# Redesigning a minibinder for an ECF sigma factor

The target was an RNA polymerase sigma-70 factor (ECF subfamily) from Prolixibacteraceae, possibly a single domain of it.

Target sequence: MNLSVNDIRRLQQGDLHAFDLVYKLYSQRLYGFAYSILKNHEDAKEIVQETFLKLWKNRKQLRSDQSPKAFLFKISYNISIDLIRRRLKNDQYLEYLKGHFSDNDEAAENIADYNELSDALKKIIAEFPEQRQRIFRMSREEGLSHAEIADKLGITPKTVENHINLALKTMRKKLSGGSYVAQLFSVFFF

Starting binder: MSKKRKKNKKEVKKLLKEINKKLERLKKRKDKKSIETARELILLKVILMTLELEFPEFMDDILGLIIDDVDEVFDEVDDIDEYYEEVKQ

Every structure and every effect on binding here came from computational prediction, not measurement.

## Leu23 to Phe, Leu44 to Val, Leu53 to Pro

The binder with these substitutions was predicted to fall far short of the starting design, our first reference. It could not be placed reliably on the target. The original residues had made little contact, but proline may have disrupted the binder's second helix.

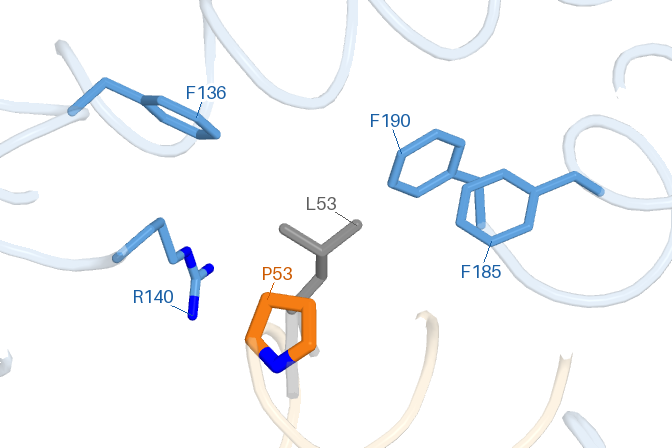
Leu53 to Pro overlaid on the earlier pose near target Phe136 and Arg140, with the old side chain gray, the new orange and target residues blue. Here and below, any dashes link polar atoms that lie close in one sampled model; a bond that most other predictions lack is treated as absent in the text.

## Lys27 to Leu, Glu52 to Leu, Phe58 to Leu

Checked in silico, this mutant looked like a downgrade. The binder shifted, with Leu27 newly touching target Phe101 and Leu52 touching target Tyr114. Leu58 kept target Phe33 and Phe73 but lost Arg29. Added hydrophobic contact was apparently not enough.

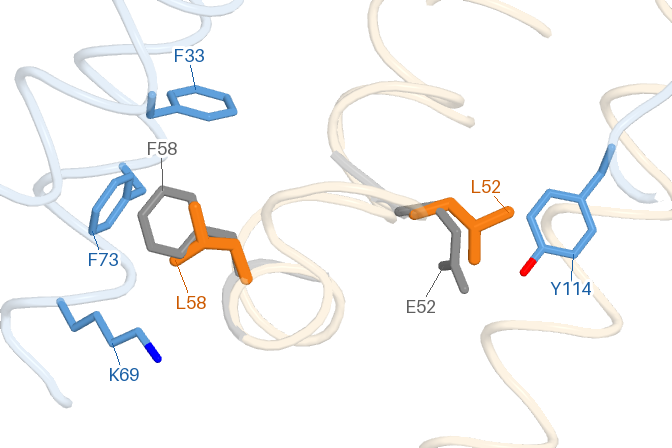
Phe58 to Leu and Glu52 to Leu near target Phe33, Phe73 and Tyr114, with the old binder overlaid on the new pose.

## Lys6 to Ala, Glu40 to Arg, Leu53 to Val

Built from the reference, this mutant was predicted to be the weaker binder. Arg40 put a positive charge beside target Arg85, a plausible source of repulsion. Val53 gained target Phe185 while binder Val46 lost it, and position 6 stayed uninvolved.

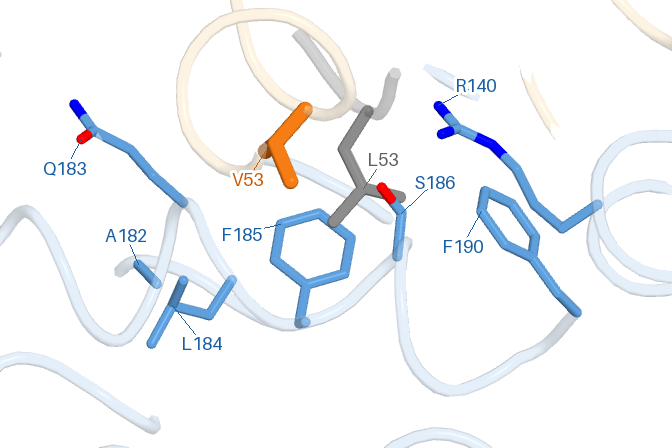
Leu53 to Val near target Arg140 and Phe185.

## Glu57 to Asp, Phe58 to Leu, Ile62 to Val

The binder with these third-helix substitutions was predicted to outbind the reference, and replaced it. Asp57 kept the salt bridge to target Arg29 but lost a backbone hydrogen bond to Lys69. Leu58 rested against target Phe33 and Phe73, while Val62 retained only Phe73. Smaller side chains may have seated better on this aromatic patch, though the contacts alone did not explain the gain.

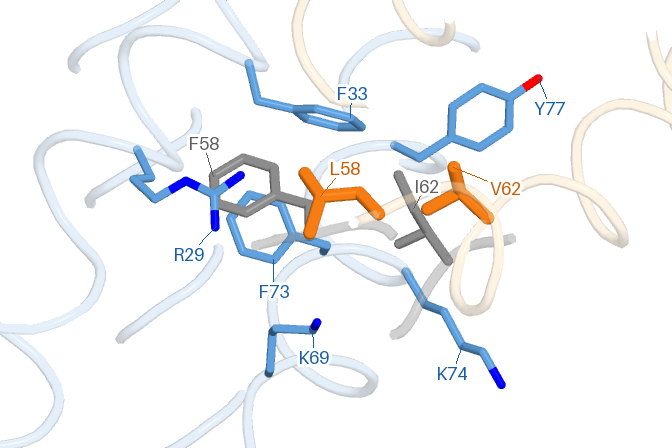
Phe58 to Leu and Ile62 to Val beside target Phe33, Phe73 and Tyr77.

## Lys9 to Glu, Leu23 to Ile, Thr50 to Leu

In silico, this combination came out behind. Leu50 added target Ser36 to its Phe189 contact, but positions 9 and 23 lost their faint contacts, and binder Arg39 let go of target Leu88.

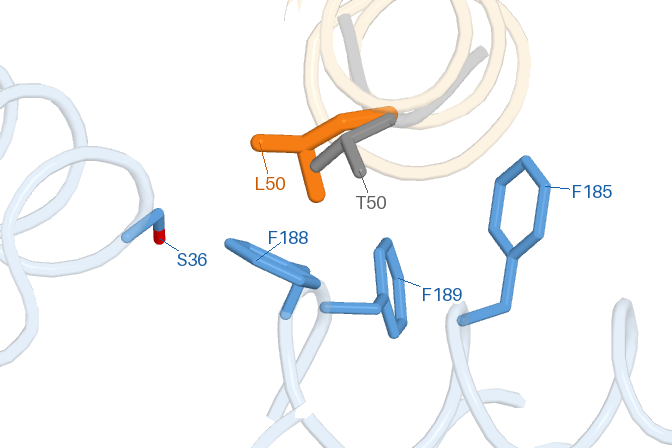
Thr50 to Leu near target Ser36 and Phe189.

## Met1 to Tyr, Arg5 to Asp, Met49 to Leu

This mutant was expected to bind more weakly than the reference. Positions 1 and 5 stopped brushing the region around target Glu141. Leu49 kept target Leu117 but lost Phe185, perhaps lacking methionine's reach.

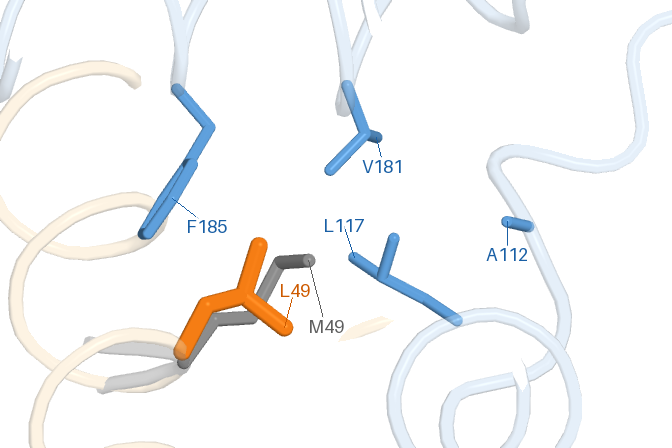
Met49 to Leu near target Leu117 and Phe185.

## Glu40 to Asp, Leu43 to Tyr, Val62 to Ile

The binder carrying this trio roughly matched the reference in prediction and was not kept. Tyr43 held target Ile84 and Leu88 and added Phe189, while Ile62 regained target Phe33. The shorter Asp40 no longer grazed target Arg85.

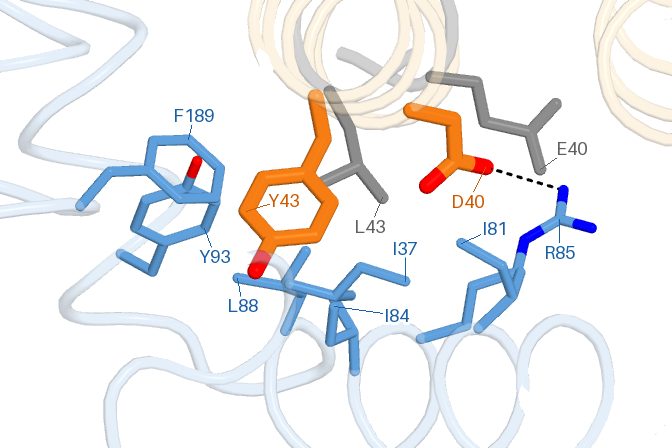
Leu43 to Tyr and Glu40 to Asp near target Ile84, Arg85 and Leu88.

## Arg39 to Leu, Asp61 to Ala, Asp69 to Tyr

Computationally, this looked like a major downgrade, with no dependable binding position. Arg39 had hydrogen-bonded to the backbone of target Leu88, while Asp61 and Asp69 had formed salt bridges with target Lys69 and Arg85, respectively. Removing these polar anchors together probably left the binder poorly oriented.

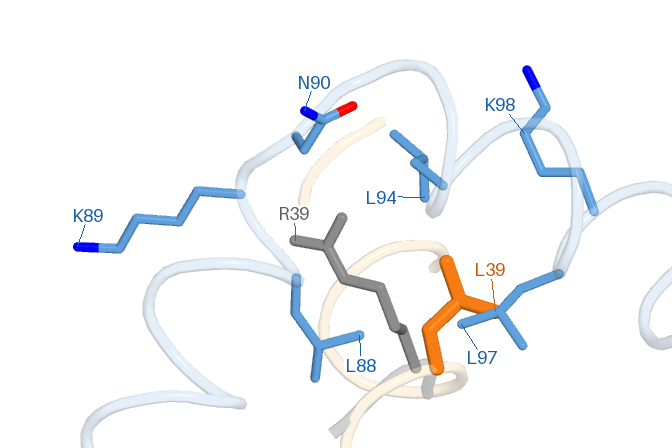
Arg39 to Leu overlaid on the earlier pose near target Leu88, Leu94 and Leu97.

## Leu53 to Ile, Glu54 to His, Asp61 to Lys

This mutant was predicted to be much the weaker binder, and its placement was also uncertain. Leu53 had nestled against target Leu121 and Phe185, whereas Glu54 had made only light contact. Lys61 reversed the charge facing target Lys69, likely turning attraction into repulsion.

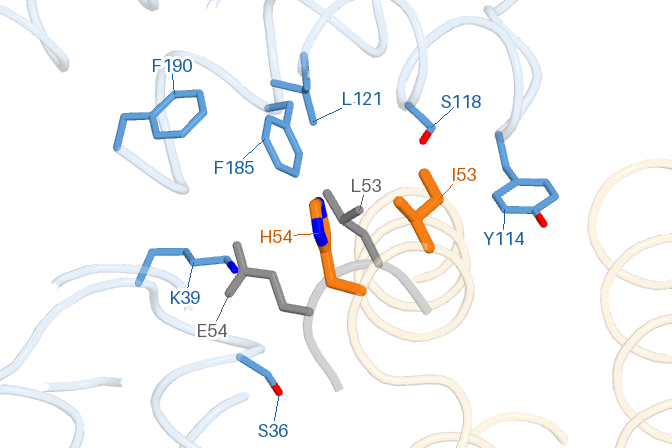
Leu53 to Ile and Glu54 to His near target Ser36, Leu121 and Phe185.

## Arg39 to Glu, Leu43 to Phe, Leu53 to Val

With these second-helix substitutions, predicted binding fell far below the reference. Glu39 lost arginine's hydrogen bond and only skimmed target Leu88, Leu94 and Leu97. Phe43 traded target Leu88 for Ile81 and Phe188. Val53 kept target Leu121 but lost Phe185 and a backbone hydrogen bond to Arg140.

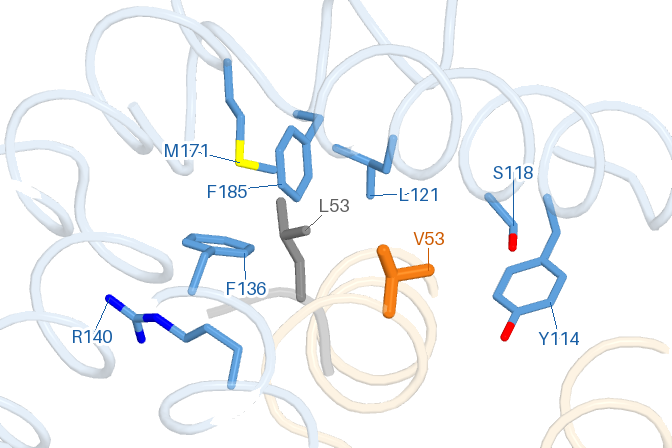
Leu53 to Val near target Leu121, Arg140 and Phe185.

## Leu16 to Val, Lys45 to Gln, Leu65 to Gln

The computed verdict was a step down. Val16 still touched target Tyr114, now joined by Gln45. Gln65 kept target Lys74 and Tyr77, though a polar amide may suit that ring and lysine's hydrocarbon stem less well than leucine.

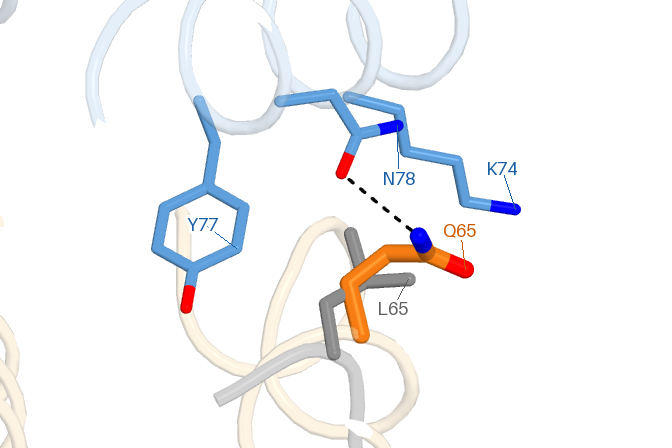
Leu65 to Gln beside target Lys74 and Tyr77.

## Lys9 to Glu, Leu53 to Gly, Asp71 to Glu

This mutant was modelled as the weaker partner. None of the new residues held the target, and the binder shifted, losing contacts with target Phe101 and Phe189. Glycine removed Leu53's hydrophobic side chain and may also have loosened the helix.

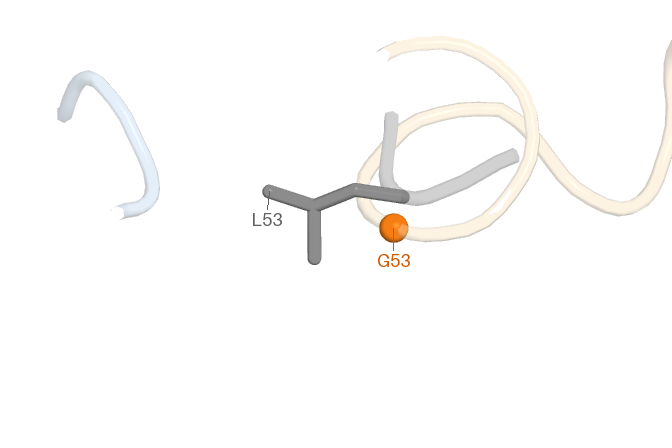
Leu53 to Gly, with the old binder overlaid on the new pose and no target residue close enough to draw.

## Lys9 to Arg, Glu40 to Tyr, Phe55 to Leu

The binder with these changes was predicted to underperform badly. Arg9 gained a hydrogen bond to the backbone of target Arg140, Tyr40 lay against target Arg85 and Leu88, and Leu55 kept target Phe33. Elsewhere, however, binder Asp69 lost its salt bridge to target Arg85, possibly disturbed by the tyrosine.

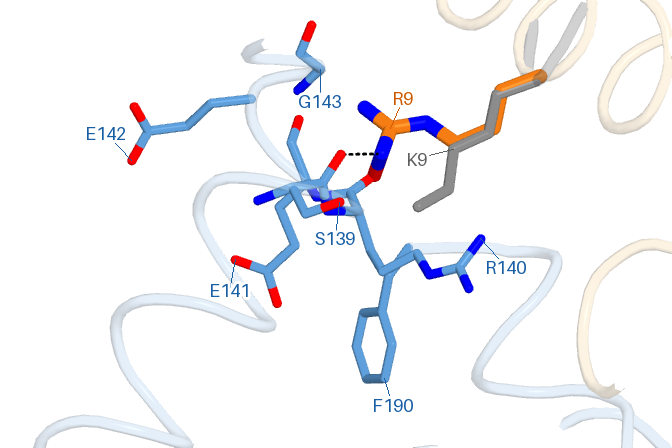
Lys9 to Arg near target Arg140 and Glu141, with the old binder overlaid on the new pose.

## Val46 to Asn, Ile47 to Val, Leu51 to Ile

Checked in silico, this mutant looked like an upgrade, and it became the reference. Val47 added target Ile81 to its Ile37 contact, and Ile51 added target Tyr77 to Phe33. Asn46 exchanged target Phe189 for Phe101. The binder shifted, bringing its Lys9, Val12 and Lys13 against target Phe189. A better hydrophobic fit may explain the gain, but no substitution was tested alone.

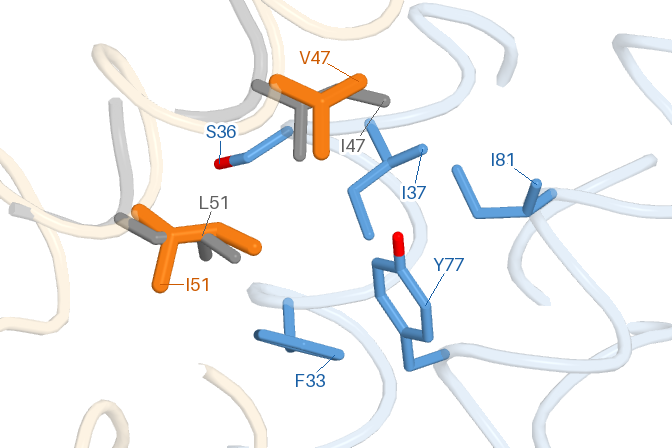
Ile47 to Val and Leu51 to Ile among target Phe33, Ile37, Tyr77 and Ile81.

## Ser2 to Arg, Leu53 to Asp, Val62 to Phe

Built from the new reference, this mutant was predicted to bind far more weakly. Leu53 had been sitting against target Leu168, Val181 and Leu184, a poor setting for a charge, and Asp53 abandoned them. Phe62 spread from target Phe73 onto Phe33 and Tyr77, Arg2 made no lasting contact, and the binder moved.

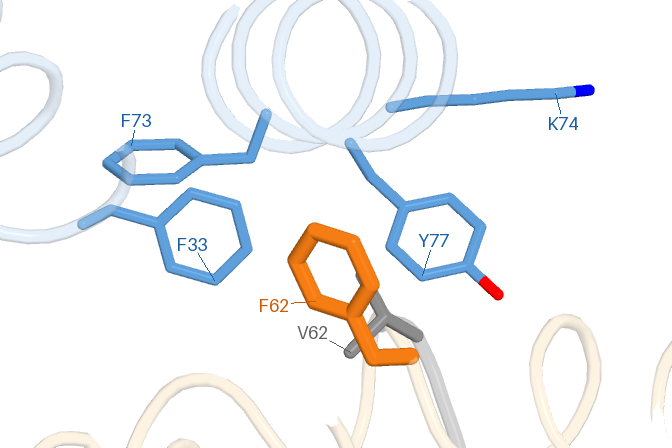
Val62 to Phe near target Phe33, Phe73 and Tyr77, with the old binder overlaid on the new pose.

## Glu52 to Asp, Phe55 to Met, Asp61 to Ser

This binder trailed the reference in predicted binding. Ser61 lost the salt bridge to target Lys69, and Met55 kept target Phe33 but not Gly32 or Ser36. In the shifted pose, Asp52 left target Phe185 and Phe189 to hydrogen-bond with Tyr114.

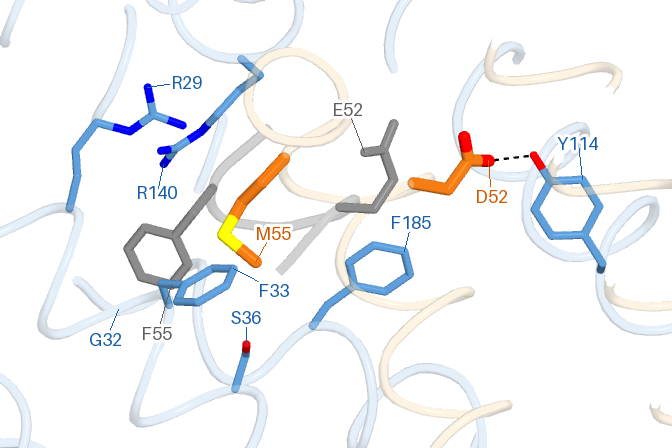
Phe55 to Met and Glu52 to Asp near target Phe33, Ser36 and Tyr114.

## Lys9 to Tyr, Glu40 to Gln, Ile51 to Leu

In silico, this set looked like a loss. Neutral Gln40 gave up the reference's salt bridge to target Arg85, and Leu51 lost target Tyr77 and merely grazed Phe33. Tyr9 moved from target Phe189 to Gly143 as the first helix slipped off Phe185 and Phe189.

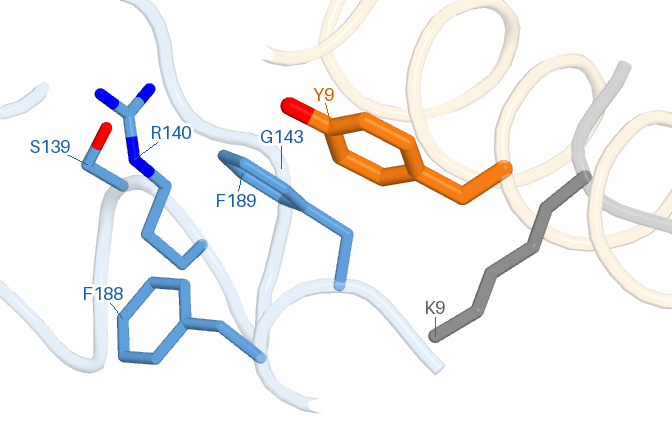
Lys9 to Tyr near target Gly143 and Phe189.

## Lys45 to Ala, Glu54 to Lys, Asp57 to His

This mutant was predicted to be the weaker binder. Positions 45, 54 and 57 lost their salt bridges to target Asp105, Arg172 and Arg29, respectively. Lys54 kept a hydrogen bond to target Ser36, but the binder shifted, plausibly because the charges no longer matched.

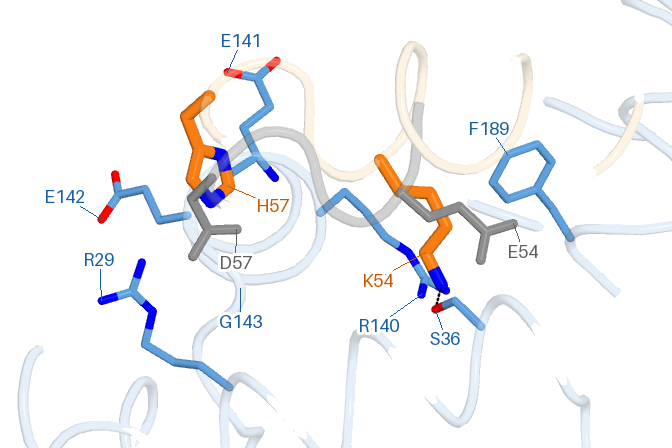
Glu54 to Lys and Asp57 to His near target Arg29, Ser36 and Arg140.

## What this target wants

The best design combined Val46 to Asn, Ile47 to Val, Leu51 to Ile, Glu57 to Asp, Phe58 to Leu and Ile62 to Val. It was predicted to bind far better than the start, with a confidently modelled interface.

Final binder: MSKKRKKNKKEVKKLLKEINKKLERLKKRKDKKSIETARELILLKNVLMTIELEFPDLMDDVLGLIIDDVDEVFDEVDDIDEYYEEVKQ

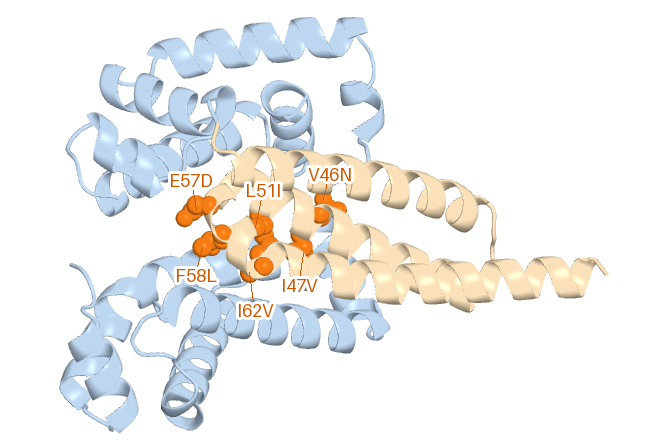
The final complex, with the target pale blue, the binder pale orange and substituted side chains as orange spheres.

The predictions favored modest aliphatic side chains at binder positions 47, 51, 58 and 62, against target Phe33, Ile37, Phe73, Tyr77 and Ile81. Binder Leu43, Leu53, Phe55 and Leu65 extended the hydrophobic contact, while the first helix covered target Phe185 and Phe189.

Around that core, they favored acids at binder positions 40, 54, 57, 61 and 69, facing target Arg85, Arg172, Arg29 and Lys69, along with binder Arg39 near target Leu94 and binder Lys45 opposite target Asp105.

They argued against neutralizing or reversing those charges, replacing Leu53 or Phe55, and adding bulk merely to gain contacts. Because substitutions always came in groups, these preferences remain inferences.